Engineer: The target is small ribosomal subunit protein eS24 from Nitrososphaerota, possibly a single domain of it.

Target sequence: MLLADLSIVSEFYNKLFRRRDVRMLVDYDGATPKKAELLRLIAEYLKVSEDRIAIVKVENLFGQHRLSVHCHVYDTVEDLKKYERKYVLRRQGVEVSGKAGQALGKVQA

Starting nanobody, numbered sequentially: EVQLVESGGGVVQPGGSLRLSCVASRIDFGSSRFAWYRQTPGNQRDWLATIRSDGEAEYADSVKGRFTVSRDNAKNTVYLQMNSLRPEDTALYYCRDSIRGYWGQGTLVTVSS

Computed backbone of the complex, before any changes:
């Protein structure tokens, strides 16, 4: 059972990329949330599907049992795949080439 | 703002018991999740137990069966009953409001023969 609570520190809507740039705090007890668990928690908290969210940065404040999270919440899955950096998509296992969430073949040219 | 004040620490012999208290002021105590942690010099704070708003509790393996967390919403107080204490339980014990990330100042427990 995951013991974590989320709060929004700030957010900004980026019209150029059709996304919310959201900074959050995650206060957890016990084990540090794994990446997949964190994505699920953020999606549930923001009431959006996981495939519209890119987790850009996670900073673990170990002495405080707190994560500082920066994420992008796109208007659509297509916007996420179009605009998000391929490195970030690969980290989340969004269909990209390679072993660690490589970018989609759209940029193969 | 939330203030958390721990008390009940002290010196106890191995095998002994202590009950720690954490009084929370302000805010919706009944809806919050609270936790107990401890810290020894040179180490990070270790999670021990969590109690949810509905009274459900979770424990670290290291203390399961010896420690019991409870809450009294009428008194805005969280308790940690510590039984069968061992020298390795010597630490500074912290209460935390886990939803908001606030920490108390800690209460010292020394288990020594």
């Amino acid at each position: 059972m995951l013991l974590a609570d989320l709060s929004i520190v700030s957010e900004f809507y980026n019209k150029l990329f059709r996304r919310r740039d959201v900074r959050m705090l995650v206060d957890y007890d016990g084990a540090t949330p794994k990446k997949a668990e964190l994505l699920r928690l953020i999606a549930e908290y923001l009431k959006v599907s996981e495939d519209r969210i890119a987790i850009v940065k996670v900073e673990n404040l170990f002495g405080q049992h707190r994560l500082s999270v920066h994420c992008h919440v796109y208007d659509t899955v297509e916007d996420l795949k179009k605009y998000e950096r391929k490195y970030v998509l690969r980290r989340q296992g969004v269909e990209v080439s390679g072993k660690a969430g490589q970018a989609l073949g759209k940029v193969q040219a | 703002e939330v203030q958390l004040v721990e008390s009940g620490g002290g010196v106890v012999q191995p095998g002994g018991s202590l009950r720690l208290s954490c009084v929370a002021s302000r805010i919706d105590f009944g809806s919050s999740r609270f936790a107990w942690y401890r810290q020894t010099p040179g180490n990070q704070r270790d999670w021990l137990a969590t109690i949810r708003s509905d009274g459900e509790a979770e424990y670290a393996d290291s203390v399961k069966g010896r420690f019991t967390v409870s809450r009294d919403n009428a008194k805005n107080t969280v308790y940690l009953q510590m039984n069968s204490l061992r020298p390795e339980d010597t630490a500074l014990y912290y209460c935390r409001d886990s939803i908001r990330g606030y920490w108390g100042q800690g209460t010292l427990v020394t288990v020594s023969s």

Analyst: All structures and outcomes here are computed predictions, not measurements.

Engineer: The first trial is p.Ser98Ala, in the binder's CDR3. What happens to binding?

Analyst: It likely goes down. The change removes a hydroxyl, but neither version has a reliable placement on the target, so contacts cannot explain the drop. The starting design remains the current lead.

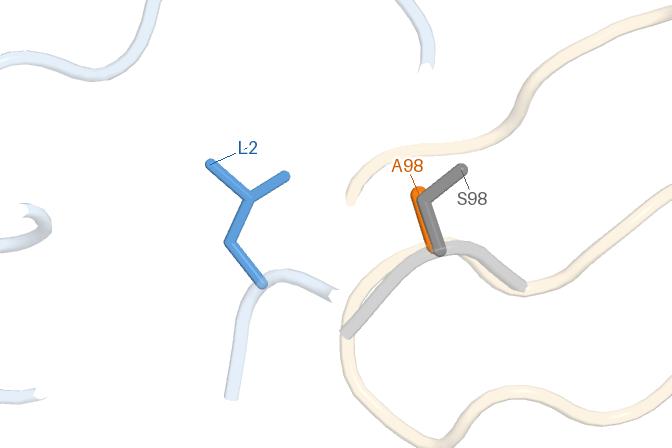
The p.Ser98Ala change near target Leu2, with the old side chain gray, the new one orange and the target residue blue. Each close-up shows one of several predicted models, with close polar atoms joined by dashes; the text goes by what most predictions agree on, which may be fewer bonds.

Engineer: Is the effect of p.Arg52Met + p.Ile99Leu on affinity positive, negative, or null?

Analyst: Positive, by prediction. The binder now takes up a defined position, with Met52 in CDR2 against target Leu3 and Leu99 in CDR3 against target Asp5. Methionine is a reasonable hydrophobic partner for leucine, though this trial alone cannot divide the credit. Both changes enter the current lead.

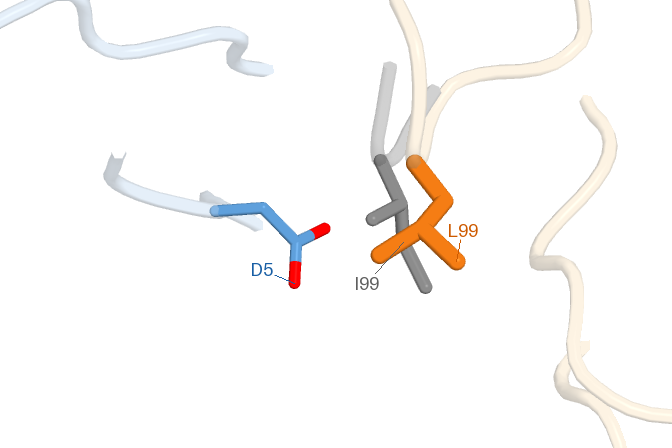
The p.Ile99Leu change beside target Asp5.

Engineer: Hypothetically, would p.Arg96Ser make binding worse or better?

Analyst: Far worse, as modelled. Arg96 in CDR3 forms salt bridges with target Asp27 and Asp29 and hydrogen bonds to the backbone of target Tyr28, Gln64 and His65. Serine has neither the charge nor the reach for that, which probably explains why the variant cannot be placed with confidence.

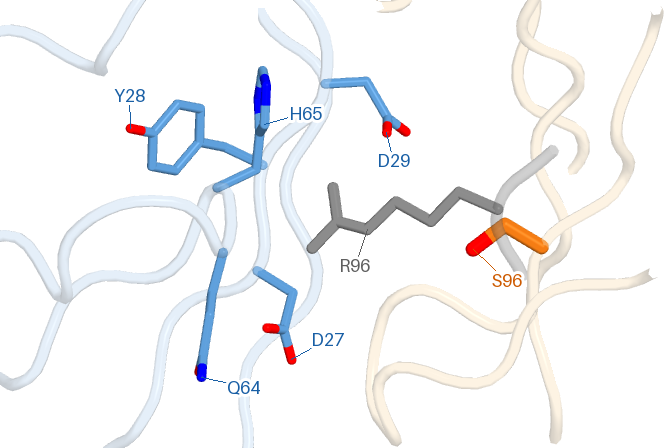
The p.Arg96Ser change with target Asp27, Tyr28, Asp29, Gln64 and His65.

Engineer: Where does p.Arg96Phe land relative to the current lead?

Analyst: Far below it in predicted binding, with no dependable docking. Phenylalanine is large, but its ring cannot replace arginine's salt bridges or hydrogen bonds. Bulk alone seems insufficient here, and the binder keeps Arg96.

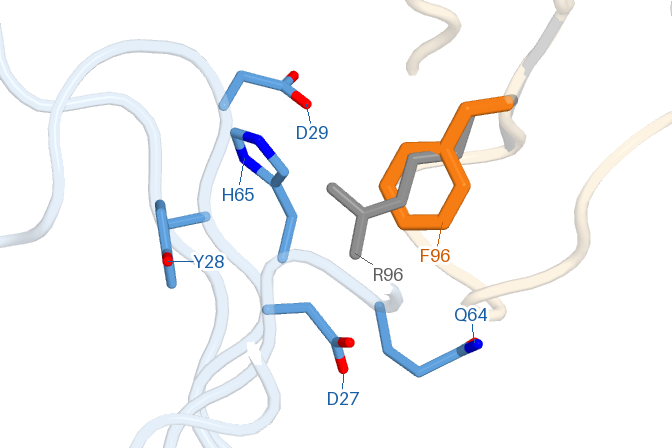
The p.Arg96Phe change overlaid near target Asp27, Tyr28, Asp29, Gln64 and His65.

Engineer: How does p.Arg33Asp, in CDR1, alter affinity?

Analyst: It probably lowers it sharply. Binder Arg33 lies against target Leu3 and Ala4, forms salt bridges with Asp5 and Asp29, and hydrogen bonds to the Asp27 backbone. Aspartate would put a negative charge among those target acids, plausibly turning attraction into repulsion. The variant has no settled position and is dropped.

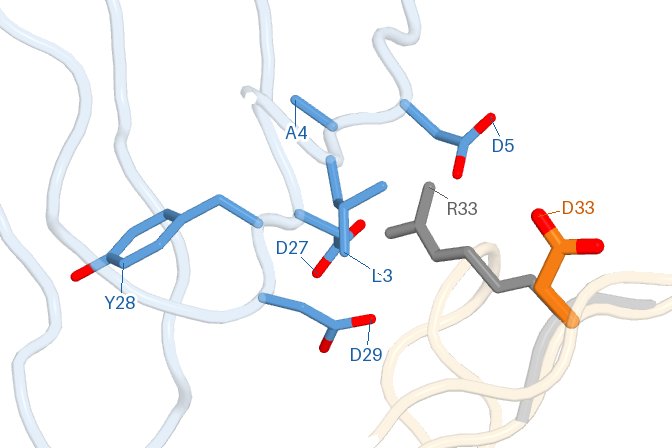
The p.Arg33Asp change overlaid near target Leu3, Ala4, Asp5, Asp27 and Asp29.

Engineer: What happens to binding with the reversal p.Met52Arg?

Analyst: It likely stays about the same. Methionine rests on target Leu3, whereas arginine only grazes target Met1 and Leu3, and binder Gln44 loses its packing against target Phe62. Since the reversal costs so little, the earlier gain probably comes from p.Ile99Leu. The current lead retains Met52.

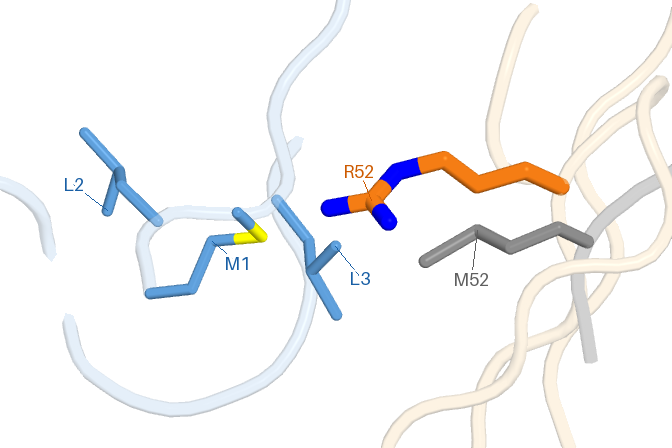
The p.Met52Arg change beside target Met1, Leu2 and Leu3.

Engineer: Is the effect of p.Thr50Leu + p.Gly101Asp positive, negative, or null?

Analyst: Strongly negative for predicted affinity, so neither is kept. Thr50 in CDR2 touches target Leu3 and hydrogen bonds to target Asp29, while Gly101 in CDR3 brushes target Asp27 and Arg66. Leucine lacks the hydroxyl, and aspartate brings an acid near another acid. Either could explain why the placement becomes uncertain.

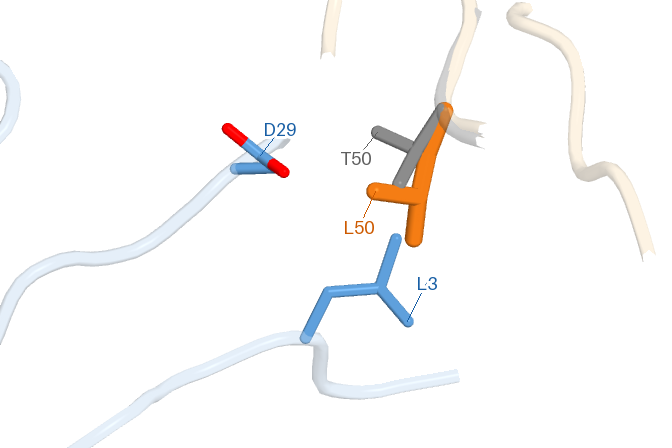
The p.Thr50Leu change overlaid near target Leu3 and Asp29.

Engineer: Where does p.Thr50Tyr + p.Leu99Lys + p.Gly101Tyr land against the current lead?

Analyst: Far below it, by prediction, and without a trustworthy binding arrangement. One tyrosine replaces the compact partner of target Leu3 and Asp29, the other adds a ring near target Asp27 and Arg66, and lysine replaces the leucine on target Asp5. Crowding is plausible, but no single change can be blamed.

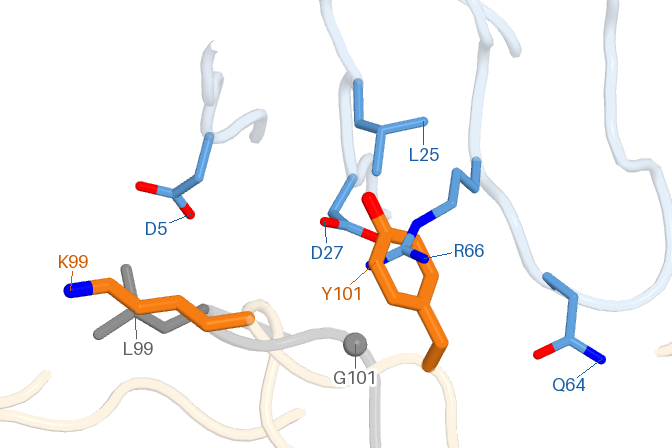
The p.Leu99Lys + p.Gly101Tyr changes overlaid near target Asp5, Leu25, Asp27, Gln64 and Arg66.

Engineer: Would p.Thr50Ala + p.Ser98Leu + p.Leu99Ile make binding worse or better?

Analyst: Much worse, as computed. Binder Thr50 and Ser98 both hydrogen bond to target Asp29, and both lose their hydroxyls, while the starting isoleucine returns beside target Asp5. No clear complex emerges. Depriving that buried-looking Asp29 of partners may contribute, but the effects are entangled, and the current lead stands.

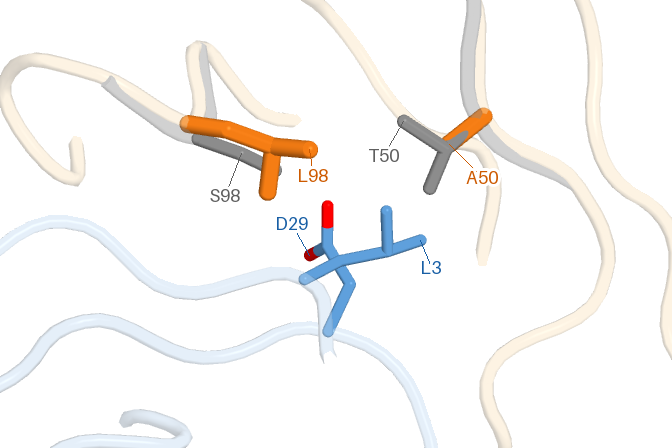
The p.Thr50Ala + p.Ser98Leu changes overlaid near target Leu3 and Asp29.

Engineer: How does p.Glu58Lys, in CDR2, affect affinity?

Analyst: It is predicted to raise it. Both side chains lie against target Leu3, so the direct contacts do not explain the gain. Swapping a negative charge for a positive one may suit this aspartate-rich surface at longer range. Lys58 joins the current lead.

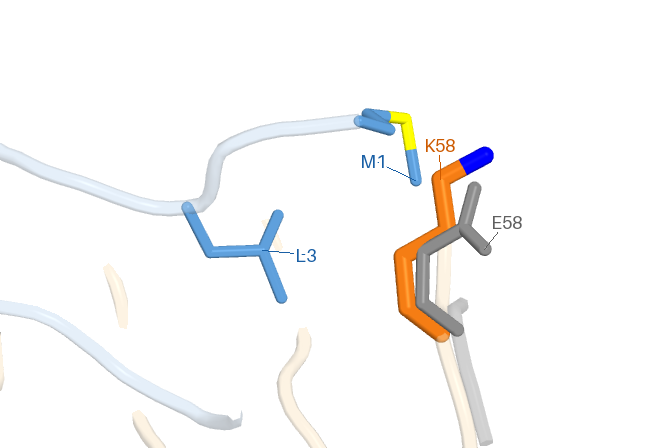
The p.Glu58Lys change beside target Met1 and Leu3.

Engineer: What happens to binding in the p.Gly101His variant?

Analyst: It likely goes down. Glycine only skims target Asp27 and Arg66, and with histidine the binder's position is in doubt. The loop may need glycine's small size or backbone freedom, so Gly101 stays.

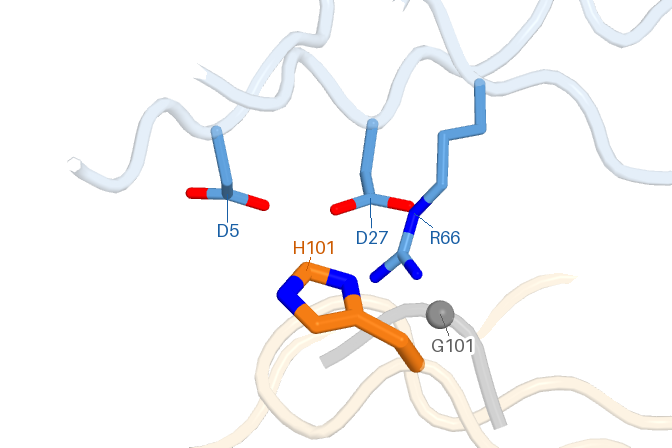
The p.Gly101His change with target Asp5, Asp27 and Arg66.

Engineer: Is the effect of p.Arg96Gly + p.Ser98Leu positive, negative, or null?

Analyst: Heavily negative for expected affinity, and the pair is discarded. It removes arginine's salt bridges to target Asp27 and Asp29, its bonds to the target backbone and its packing on target His65, along with serine's bond to Asp29. No reliable fit remains. Earlier trials suggest that losing Arg96 would be enough, so leucine's share is unknown.

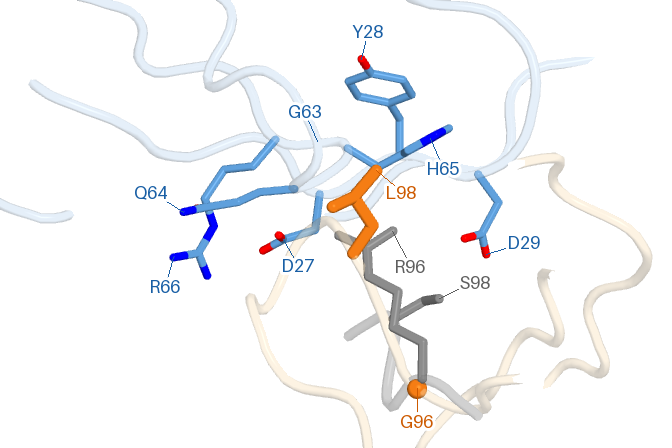
The p.Arg96Gly + p.Ser98Leu changes overlaid near target Asp27 to Asp29 and Gly63 to Arg66.

Engineer: Hypothetically, would p.Leu99Lys alone make binding worse or better?

Analyst: Better, by prediction, and Lys99 enters the current lead. Like leucine, it packs against target Asp5. A polar, positive side chain plausibly suits that acid better, although no salt bridge is modelled. This same change accompanies the two tyrosines in an earlier trial, which shows that a losing combination can hide a useful member.

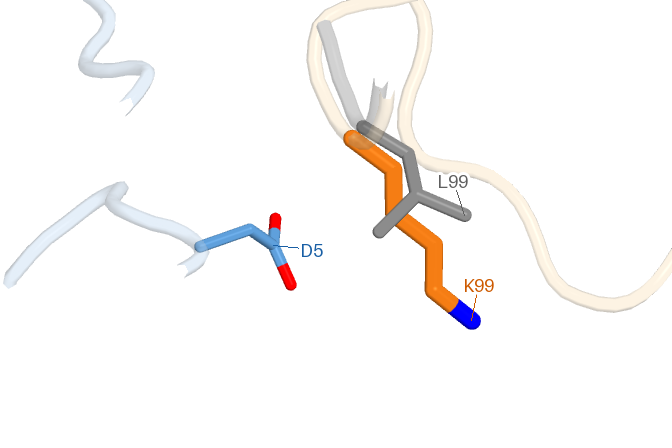
The p.Leu99Lys change beside target Asp5.

Engineer: Where does p.Ala35Lys + p.Arg100Gly land relative to the current lead?

Analyst: Far below it in modelled binding, with no convincing placement. Ala35 in CDR1 lightly touches target Asp29, and the backbone of Arg100 in CDR3 hydrogen bonds to target Arg66. Lysine may be too long for the space despite its charge, or glycine may loosen the loop. The trial cannot separate these possibilities.

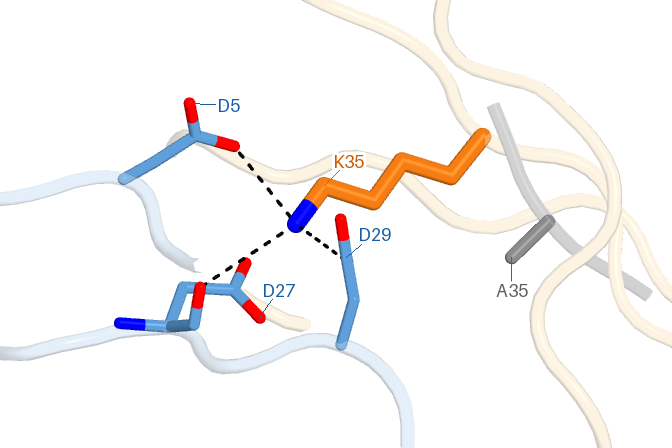
The p.Ala35Lys change with target Asp5, Asp27 and Asp29.

Engineer: How does p.Ser32Thr + p.Ser53Pro + p.Lys99Thr alter affinity?

Analyst: It is expected to raise it, and all three pass into the current lead. Binder positions 32 in CDR1 and 53 in CDR2 make no lasting target contact before or after, while Thr99 takes over the packing against target Asp5. Proline might stiffen its loop, and a small polar residue might suit the aspartate, but the contacts do not identify the source of the gain.

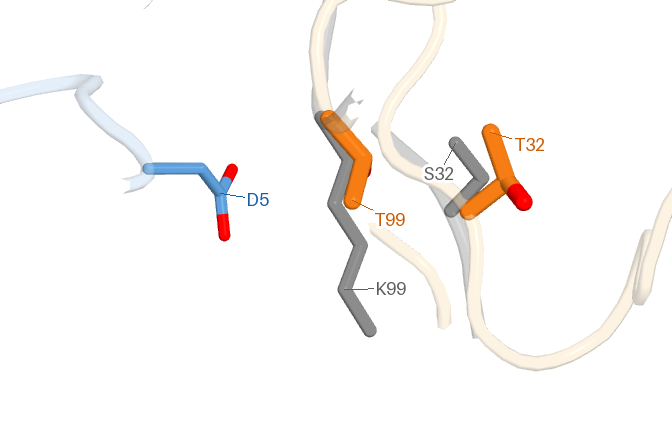
The p.Ser32Thr + p.Lys99Thr changes with target Asp5.

Engineer: What happens to binding with p.Ser98Tyr + p.Arg100Leu?

Analyst: It likely falls steeply, so neither is carried forward. Binder Ser98 hydrogen bonds to target Asp29, and the Arg100 backbone to target Arg66, whereas the variant finds no secure position. Tyrosine's hydroxyl sits much farther out than serine's and may miss its partner. Leucine keeps the backbone groups but might shift the loop. Either or both could be responsible.

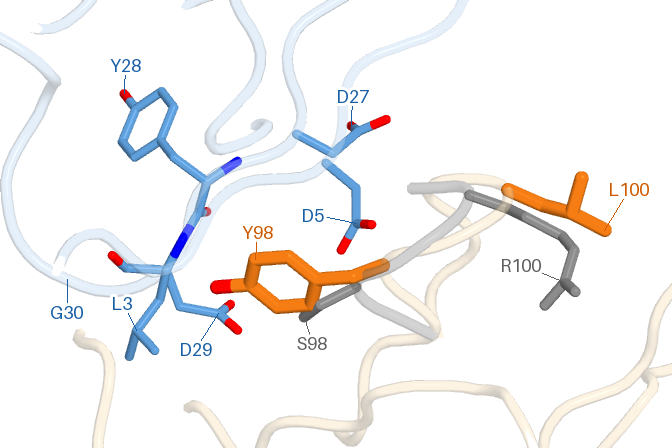
The p.Ser98Tyr + p.Arg100Leu changes overlaid near target Leu3, Asp5 and Asp27 to Gly30.

Engineer: Is the effect of p.Gly101Asn positive, negative, or null?

Analyst: Strongly negative, as predicted. Asparagine packs against target Arg66, which glycine hardly reaches. However, binder Tyr37 loses its hydrogen bond to the target Tyr28 backbone, binder Arg96 its packing on target His65, and binder Arg100 its backbone bond to target Arg66. As with histidine, a side chain here seems to disturb the wider fit, and glycine is retained.

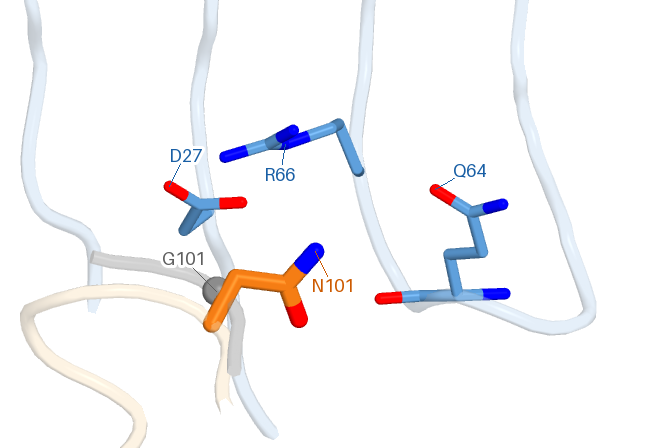
The p.Gly101Asn change with target Asp27, Gln64 and Arg66.

Engineer: Would p.Thr99Val make binding worse or better?

Analyst: Worse, as modelled, so Thr99 stays. Valine still rests on target Asp5, but binder Tyr37 no longer packs against target Asp29. Valine has nearly threonine's shape, with a methyl in place of the hydroxyl. Together with lysine's advantage over leucine, this suggests that polarity helps here.

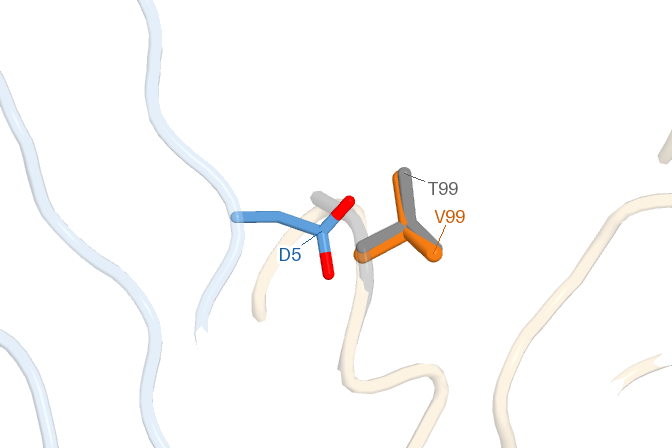
The p.Thr99Val change beside target Asp5.

Engineer: Which design is best overall?

Analyst: The one carrying p.Ser32Thr + p.Arg52Met + p.Ser53Pro + p.Glu58Lys + p.Ile99Thr relative to the start. Its predicted binding is far better than the starting design's, with moderate confidence in the interface.

Final sequence: EVQLVESGGGVVQPGGSLRLSCVASRIDFGSTRFAWYRQTPGNQRDWLATIMPDGEAKYADSVKGRFTVSRDNAKNTVYLQMNSLRPEDTALYYCRDSTRGYWGQGTLVTVSS

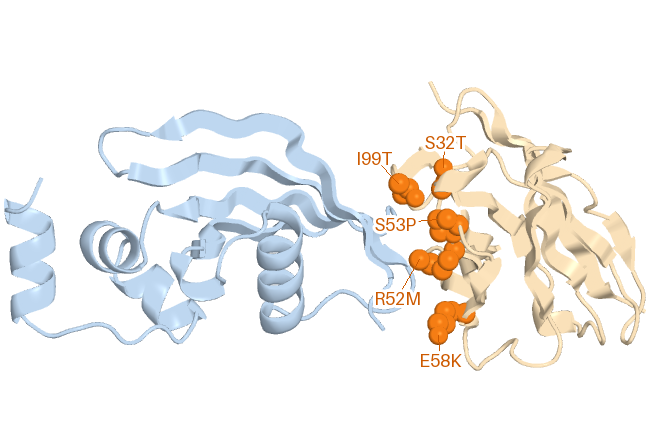
The whole final complex, with the target pale blue, the binder pale orange and side chains that differ from the start as orange spheres.

Engineer: What does this target want from a binder?

Analyst: The predictions favor positive charges and hydrogen bond donors around target Asp5, Asp27 and Asp29. Binder Arg33 and Arg96 supply the salt bridges, and replacing either alone is very costly in these trials. Small hydroxyl side chains at binder positions 50 and 98 bond to Asp29, though the evidence for them comes mostly from combined changes. The predictions also favor a polar residue at binder position 99, lysine over glutamate at 58 and glycine at 101, while 52 accepts methionine or arginine.

The binder's Arg100 backbone holds target Arg66, and framework residues, untested here, complete the modelled interface. Binder Tyr37 meets target Tyr28, Asp29 and His65, binder Trp47 covers target Leu3, Asp29 and Gly30, and binder Gln44, Arg45 and Trp103 engage the target loop from Phe62 to His65.

The predictions argue against placing acids opposite the aspartates, removing the partners of target Asp29, or enlarging binder Gly101. Less certainly, they also disfavor bulky residues at binder positions 35, 50 and 98.